Mutational analysis of a minibinder against cytochrome c

The target was cytochrome c, with the sequence: MRTTVFLFCFFICLASCKEQTEIAKTEKEPLIMVEQSEMALLMNEMFAFNESIKQQIKEGKLHNVYPEHFNKIHTAVLTDPTDRNAAFKKDAQHFLDAQKSLFEVTSTEELKTYYNNAVNACISCHEVTCVGPIPRIKKLFIK

The starting binder had the sequence: MSEEKREALYDFIDDDLKKLEDKSPEERAEIARKIMEKKGITLKDFVELLNQYQQFPDLSYEIAKELLK

Predicted structure:
């Protein structure tokens, strides 16, 4: 009877085997890169374009016109098609309008203000759809 | 993942990895792994962030793919 009690204390050592299994499982968990969606690629293109526009404005003039292919924001494939709801369509069009307005400015003094308005439109849409990129988008602002 | 980890990953992507553009794929992965170790960034967290938001520079995806080899 007393030997059985000491075998029960040995029972705690068996719990250590479970931890070792869990550690090995964590170390061997497969990591897979998923393909970027059509929308994600468009968003990356928009970000890179506006980085270039930020630099051009700091240099005093724009060398581009409004990229008409940004209108693809309304058709680009999303991971979940139901995410293209009425709010998405409204926010997306608001961004396109703000971006286009920048290239219709006739005064160089207003370029910064119109650019920052377009950056705000990026953030407003992302606040309700995909918040992860917001810290990177905020870096686009011209102080 | 925690907000602190997410912000560390953004700094890693936007600052540390950006500096590696002119290096070979193998050099990029080697340097990136050393920076990740120093900053406590795991490959798992890096890959999961890239997959979750999908809106990062191409260089980040290239480096992650090389690290997974």
């Amino acid at each position: 009877m007393r030997t059985t009690v000491f075998l029960f204390c040995f029972f705690i050592c068996l719990a250590s085997c479970k931890e070792q299994t869990e550690i090995a499982k964590t170390e061997k968990e497969p990591l897979i890169m998923v393909e970027q969606s059509e929308m994600a690629l468009l968003m990356n293109e928009m970000f890179a374009f506006n980085e270039s526009i930020k630099q051009q404005i700091k240099e005093g003039k724009l060398h581009n016109v409004y990229p008409e292919h940004f209108n693809k924001i309304h058709t680009a494939v999303l991971t979940d098609p139901t995410d293209r709801n009425a709010a998405f369509k409204k926010d997306a069009q608001h961004f396109l309008d703000a971006q286009k307005s920048l290239f219709e400015v006739t005064s160089t003094e207003e370029l910064k203000t119109y650019y920052n308005n377009a950056v705000n439109a990026c953030i407003s849409c992302h606040e309700v759809t995909c918040v992860g990129p917001i810290p990177r988008i905020k870096k686009l602002f011209i102080k | 993942m925690s907000e602190e980890k997410r912000e560390a990953l953004y700094d890693f992507i936007d600052d540390d990895l950006k500096k590696l553009e002119d290096k070979s794929p193998e050099e990029r992965a080697e340097i990136a792994r050393k920076i990740m170790e120093k900053k406590g960034i795991t490959l798992k967290d890096f890959v999961e962030l890239l997959n979750q938001y999908q809106q990062f520079p191409d260089l980040s995806y290239e480096i992650a793919k090389e690290l997974l080899k």

All structures and binding effects described here came from computation rather than measurement.

Step 1 introduced Q55P into a binder loop, where Gln55 lay against target Ala40 and Met43 and hydrogen-bonded through its backbone to target Arg136. The predicted grip on the target was about the same, and the starting design remained the parent. The variant could not be placed reliably, so its contacts offered no explanation.

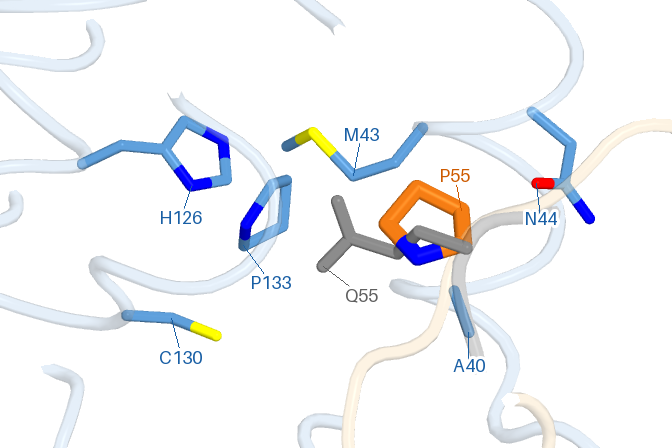
Q55P near target Ala40, Met43 and Asn44, with the old side chain in gray, the new one in orange and target residues in blue. In every panel, a dashed line is a polar contact in that particular model; the text counts only contacts that most of the models share.

Step 2 paired that mutation with another, as Q55P+F56N. Binder Phe56 had touched target Arg136 and formed a backbone hydrogen bond to target Asn44. The predictions showed neither gain nor loss, and the pair was not kept. Pro55 only grazed the target, while Asn56 retained the bond to Asn44. A hydrogen bond to the backbone of target Gly132 passed from binder Tyr10 to Arg6, so gains and losses may have canceled.

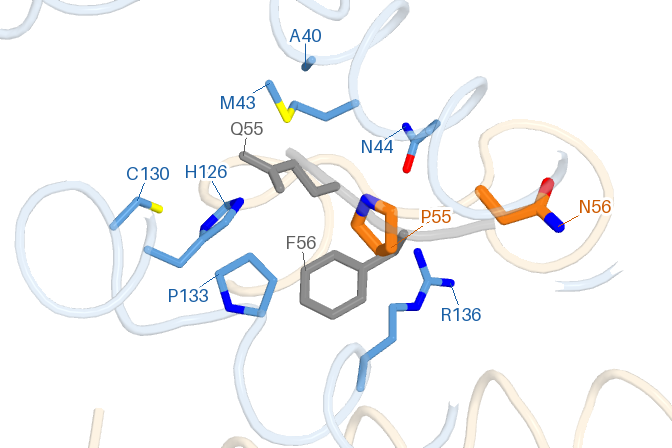
Q55P+F56N near target Ala40, Met43, Asn44 and Arg136.

Step 3, Q55L, placed a hydrophobic side chain where binder Gln55 met target Ala40 and Met43. The modeled complex was about equally stable, and the parent was unchanged. No dependable pose emerged to show how the leucine sat.

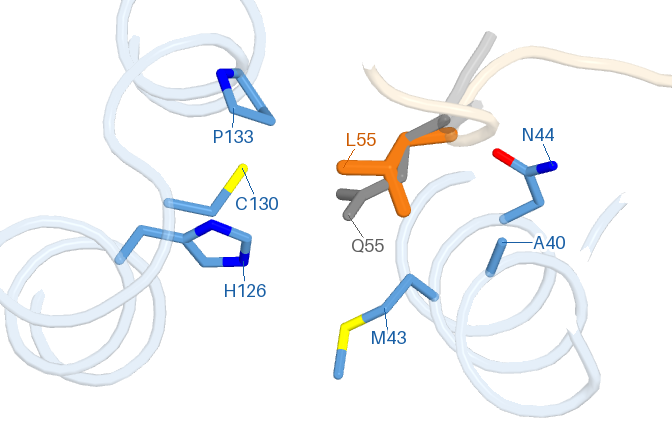
Q55L near target Ala40, Met43 and Asn44.

Step 4, F56L, replaced the binder's aromatic ring beside target Arg136 with a branched aliphatic group. The variant was expected to roughly equal the parent in binding and was set aside. Its placement was also uncertain, leaving the result unexplained.

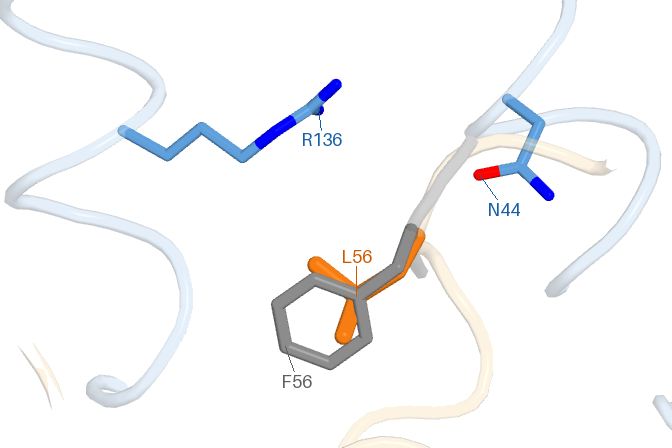
F56L near target Asn44 and Arg136.

Step 5, Q55A, cut the binder side chain facing target Ala40 and Met43 to a methyl group. The mutation was predicted to enhance affinity, and the variant became the parent. Ala55 preserved both contacts and the backbone bond to target Arg136, and also reached target Asn44. A small residue probably let the loop settle closer, without the bulk of leucine or the backbone constraint of proline.

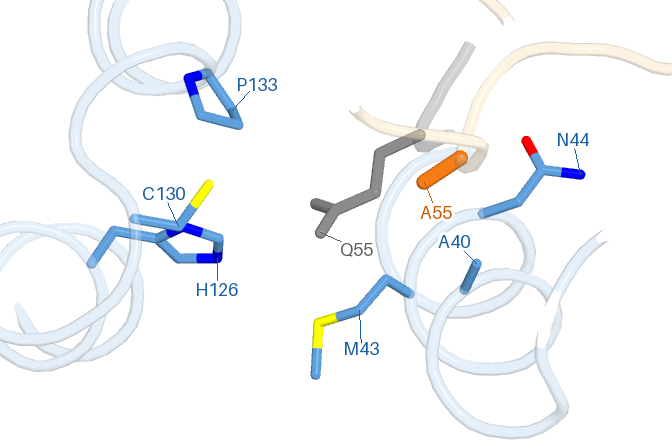
Q55A near target Ala40, Met43 and Asn44.

Step 6 tested D14F in the binder's first helix. Asp14 formed a salt bridge with target Arg136, although it also lay near the like-charged target Glu51. The computed verdict was a greatly impaired binder, which was discarded. No reliable pose was found, but phenylalanine cannot form a salt bridge, and that loss plausibly outweighed any relief from repulsion.

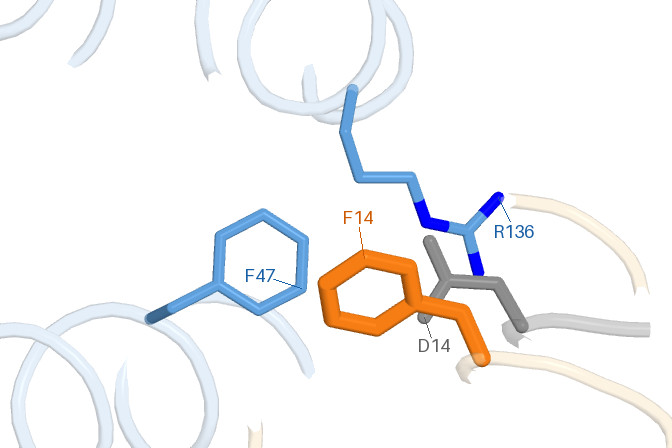
D14F near target Phe47 and Arg136.

Step 7 altered the binder loop by Q54L. Gln54 had rested against target Gln36 and Ala40, hydrogen-bonding to the backbone of target Ser37 and, through its own backbone, to Gln36. The predicted grip loosened, and the parent was retained. Leu54 made no persistent contact with the target, suggesting that the site needed the glutamine's polar amide.

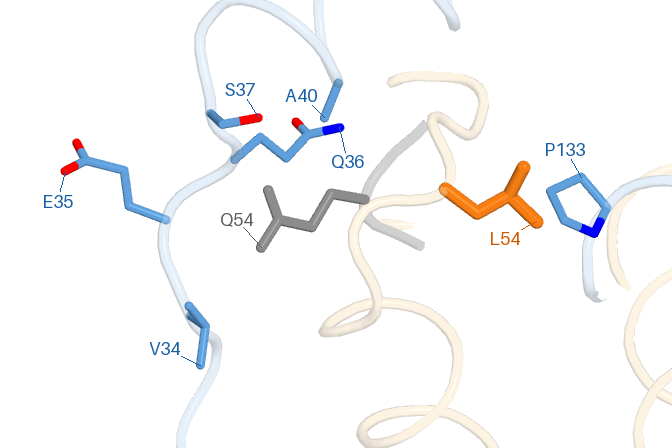
Q54L near target Gln36, Ser37 and Ala40.

Step 8 repeated F56L, now on the Ala55 parent, in which Phe56 still touched target Arg136 and bonded to target Asn44. This variant was predicted to bind worse and was dropped. Leu56 still met Arg136, but the backbone bond to Asn44 disappeared, as did the bond from binder Ala55 to Arg136. New contacts from binder Gln54, Pro57 and Asp58 apparently did not compensate. The contrast with step 4 suggested that the mutation's effect depended on its neighbor.

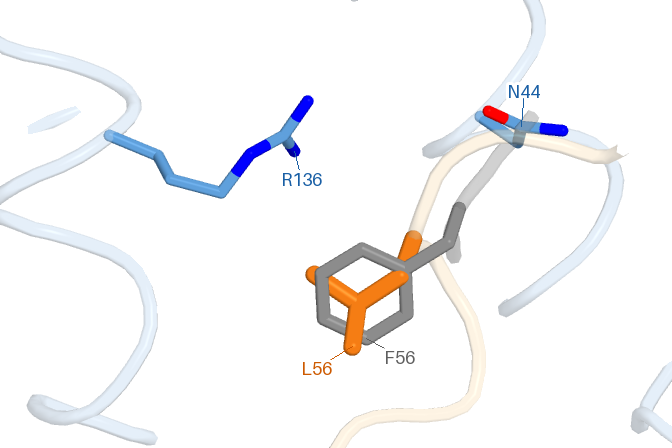
F56L on the Ala55 parent, near target Asn44 and Arg136.

Step 9, F56W, enlarged the binder's ring next to target Arg136. The modeled complex was less stable, and the mutation was rejected. Trp56 preserved the local contacts, but binder Arg6, Glu7 and Tyr10 lost theirs with target Gly132, Pro135 and Arg136, respectively. The larger ring may have displaced the first helix.

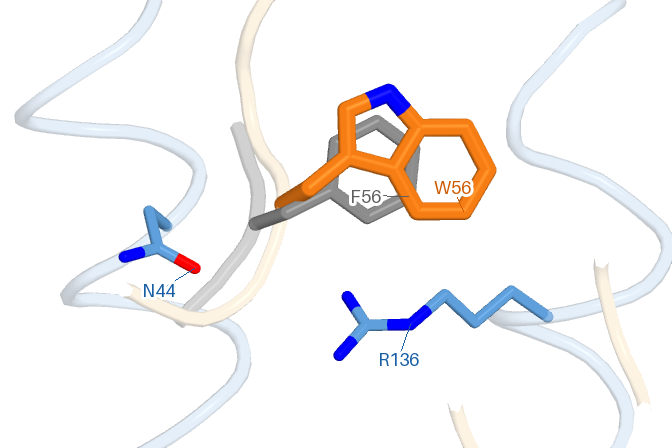
F56W near target Asn44 and Arg136.

Step 10, F56G, removed the binder side chain beside target Arg136 altogether. The variant was expected to surpass the parent by a wide margin and replaced it. Gly56 kept only the backbone bond to target Asn44. Binder Arg6 gained hydrogen bonds to the backbone of target Val131 and Gly132, and the backbone of binder Tyr10 bonded to target Lys139. Some contacts were lost, including Tyr10's bond to Gly132 and that of binder Tyr53 with target Cys130. Glycine's small size and backbone freedom probably allowed the loop and first helix to seat better together.

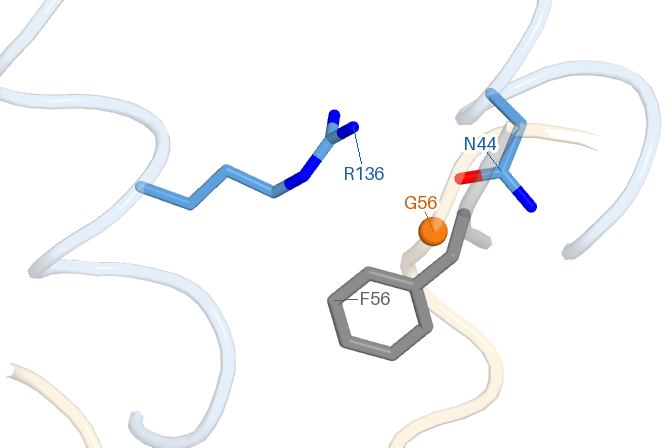
F56G near target Asn44 and Arg136.

Step 11 introduced Y53R in the binder's third helix, where Tyr53 lay against target Gly132. The mutation was predicted to reduce affinity sharply and was not adopted. The variant had no trustworthy pose. A flat ring may cover the exposed backbone of a glycine better than a flexible, charged side chain does.

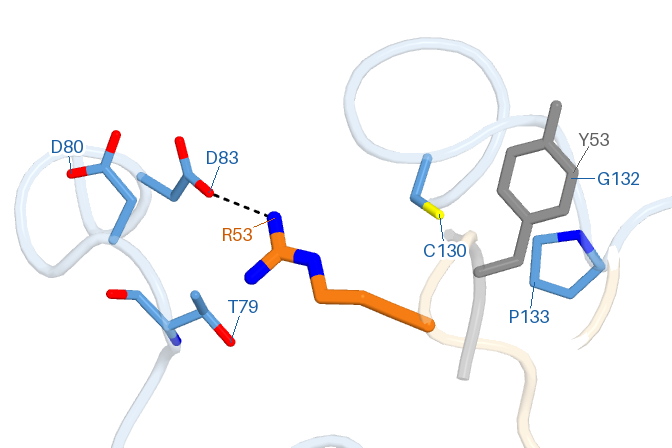
Y53R near target Cys130, Gly132 and Pro133.

Step 12 combined L9M+K69Q, in the binder's first helix and at its C-terminus. Neither original residue touched the target consistently. The computed verdict was an improved binder, and both mutations were carried forward. Met9 and Gln69 likewise made no lasting contact, although binder Glu3 gained a salt bridge with target Lys138. The effect was presumably indirect and could not be assigned to either mutation alone.

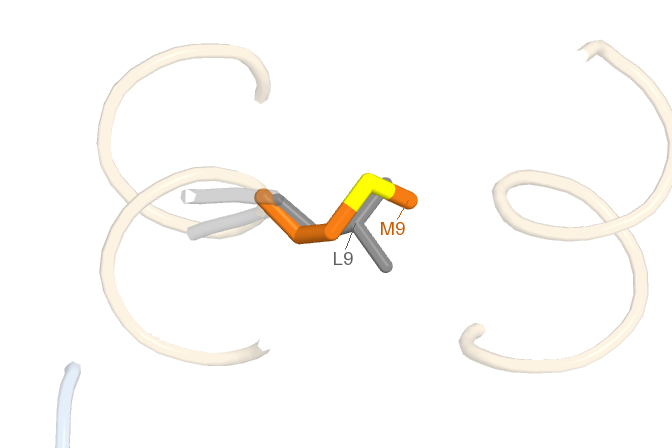
L9M, with no target residue close enough to be drawn.

Step 13 altered the binder by Q54G. In this parent, Gln54 touched target Gln36 and Ala40, bonded to the backbone of target Ser37, and used its own backbone to bond to target Asn44. The predicted grip loosened greatly, and the parent stood. Gly54 merely brushed Gln36 and Asn44. Farther away, binder Arg6 lost target Val131 and Pro135, and binder Asp15 lost its salt bridge with target Lys139. The glutamine therefore seemed to help position the whole binder.

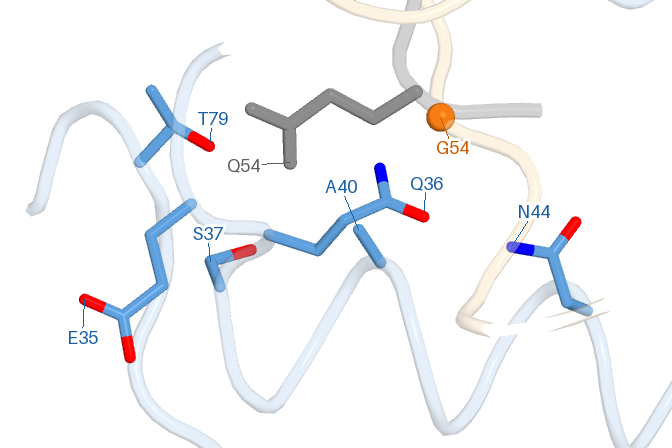
Q54G near target Gln36, Ser37, Ala40 and Asn44.

Step 14 tested Y10M+L68F. Binder Tyr10 contacted target Pro133 and Arg136 and made a backbone bond to target Lys139, while binder Leu68, in the fourth helix, met target Leu31 and Met33. The variant was predicted to bind far worse and was dropped. It could not be placed with confidence. Losing the ring at one site or crowding the other could each have been responsible.

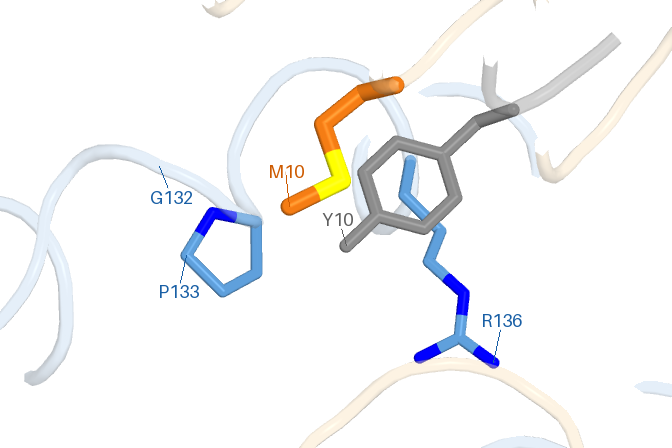
Y10M near target Gly132, Pro133 and Arg136.

Step 15, Q54M, put a nonpolar side chain of similar length where binder Gln54 bonded to target Ser37. The modeled complex was much less stable, and the mutation was discarded. Met54 lay instead against target Asn44, Pro133 and Arg136, without the hydrogen bonds, and the first helix lost the same contacts as in step 13. Together with leucine and glycine, this result implicated the amide rather than length alone.

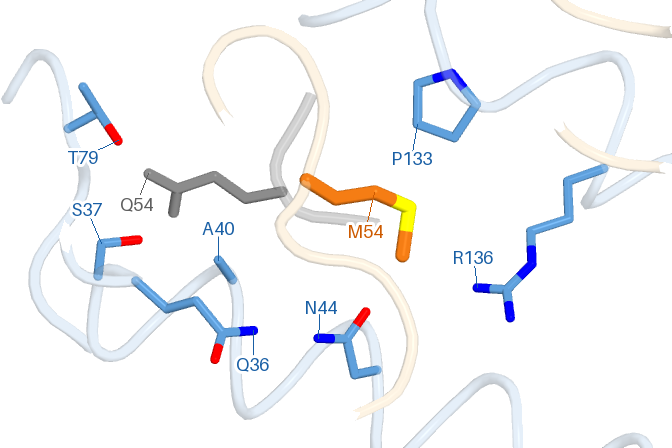
Q54M near target Ser37, Asn44, Pro133 and Arg136.

Step 16 introduced Y61I in the binder's fourth helix. Tyr61 contacted target Met33 and Gln36 and hydrogen-bonded to the latter. The variant was expected to fall far short of the parent in binding and was not kept. Ile61 touched both residues but lost the hydrogen bond, and binder Arg6 and Asp15 gave up the same contacts as before. Hydrophobic contact alone apparently could not replace a ring bearing a hydroxyl.

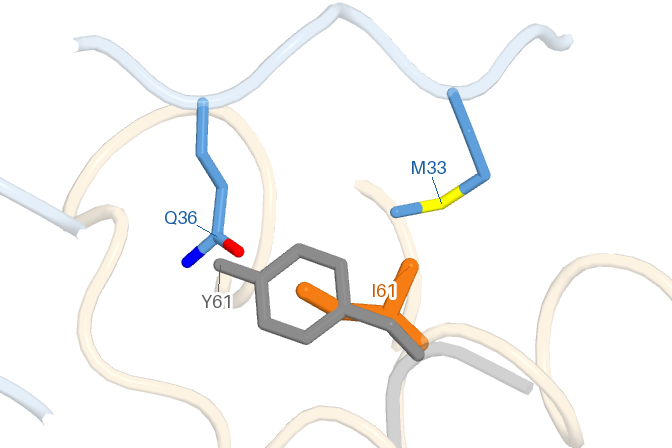
Y61I near target Met33 and Gln36.

Step 17, G56D, added an acidic side chain where binder Gly56 made only a backbone bond to target Asn44. The mutation was predicted to reduce affinity severely, so glycine stayed. No reliable pose was obtained. Although target Arg136 offered an opposite charge nearby, the result fitted the inference that this loop did best without a side chain here.

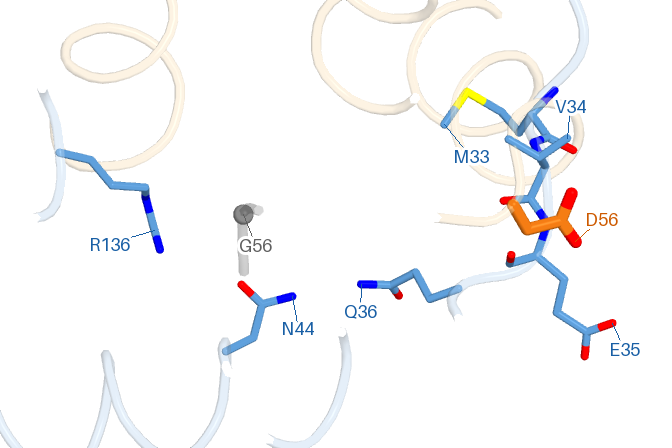
G56D, laid onto the parent's pose, near target Asn44 and Arg136.

Step 18 combined D14E+N51Y. Binder Asp14 paired with target Arg136, and binder Asn51, in the third helix, touched target Met33 and Val34 while bonding to the backbone of target Ile32 and Val34. The computed verdict was a greatly impaired binder, and neither mutation was kept. Glu14 preserved the salt bridge, whereas Tyr51 touched only Val34 and lost the hydrogen bonds. Binder Tyr10 also lost its bond to target Lys139. N51Y seemed the likelier cause, but neither mutation was tested alone.

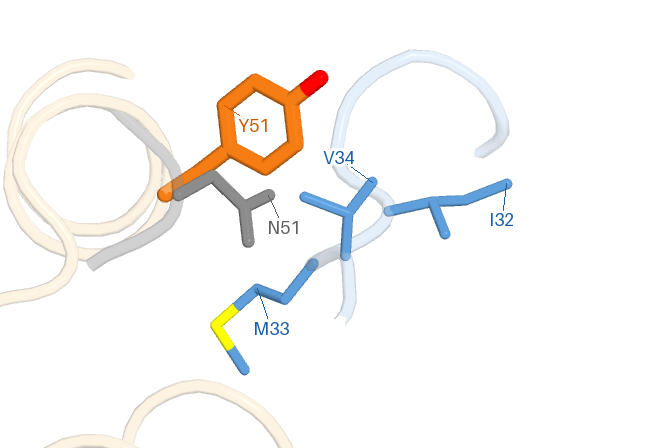
N51Y near target Ile32, Met33 and Val34.

Step 19 altered the binder's third helix by L50Q, where Leu50 rested on target Met33. The predicted grip loosened greatly, and the parent was retained. Gln50 still touched Met33, but binder Arg6 again lost target Val131 and Pro135, and the salt bridge with target Lys139 moved from binder Asp15 to Asp14. A polar amide probably suited the nonpolar methionine poorly.

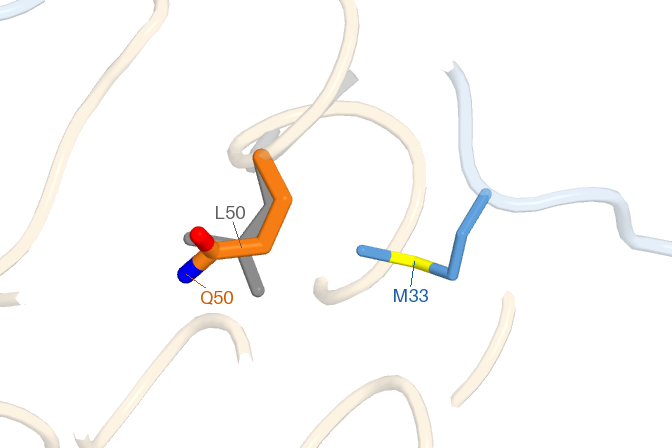
L50Q near target Met33.

The best design came from step 12 and carried L9M+Q55A+F56G+K69Q. It had a confidently modeled interface and was predicted to bind far better than the starting design. Its sequence was: MSEEKREAMYDFIDDDLKKLEDKSPEERAEIARKIMEKKGITLKDFVELLNQYQAGPDLSYEIAKELLQ

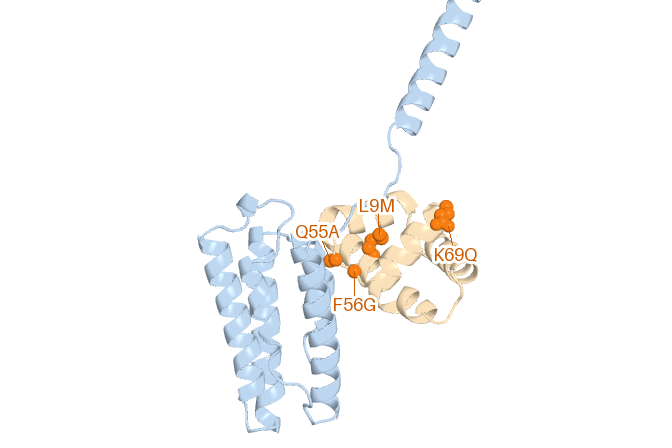
The final complex, with the target in pale blue, the binder in pale orange and the side chains that differ from the start as orange spheres.

Overall, the predictions favored a binder that combined nonpolar cover with well-placed hydrogen bonds. Target Leu31 and Met33 were covered mainly by binder Leu43, Val47, Leu50, Ala64 and Leu68, and a polar replacement at position 50 was disfavored. The adjoining target stretch, Ile32 to Ser37, called for hydrogen-bonding side chains: the amides of binder Asn51 and Gln54 and the hydroxyl-bearing ring of Tyr61. Near target Asn44, the predictions favored small binder residues, alanine at 55 and glycine at 56.

Along target Val131 to Lys139, the favored arrangement had binder Arg6 bonding to the backbone, the rings of Tyr10 and Tyr53 against Pro133 and its surroundings, and the acidic Glu3, Asp11, Asp14 and Asp15 facing target Arg136, Lys138 and Lys139. Of these binder positions, only 14 and 53 were mutated singly. The predictions argued against bulk or negative charge at binder position 56, a nonpolar ring at 14, arginine at 53, and giving up the hydrogen-bonding groups at 54 and 61 or, less certainly, at 51.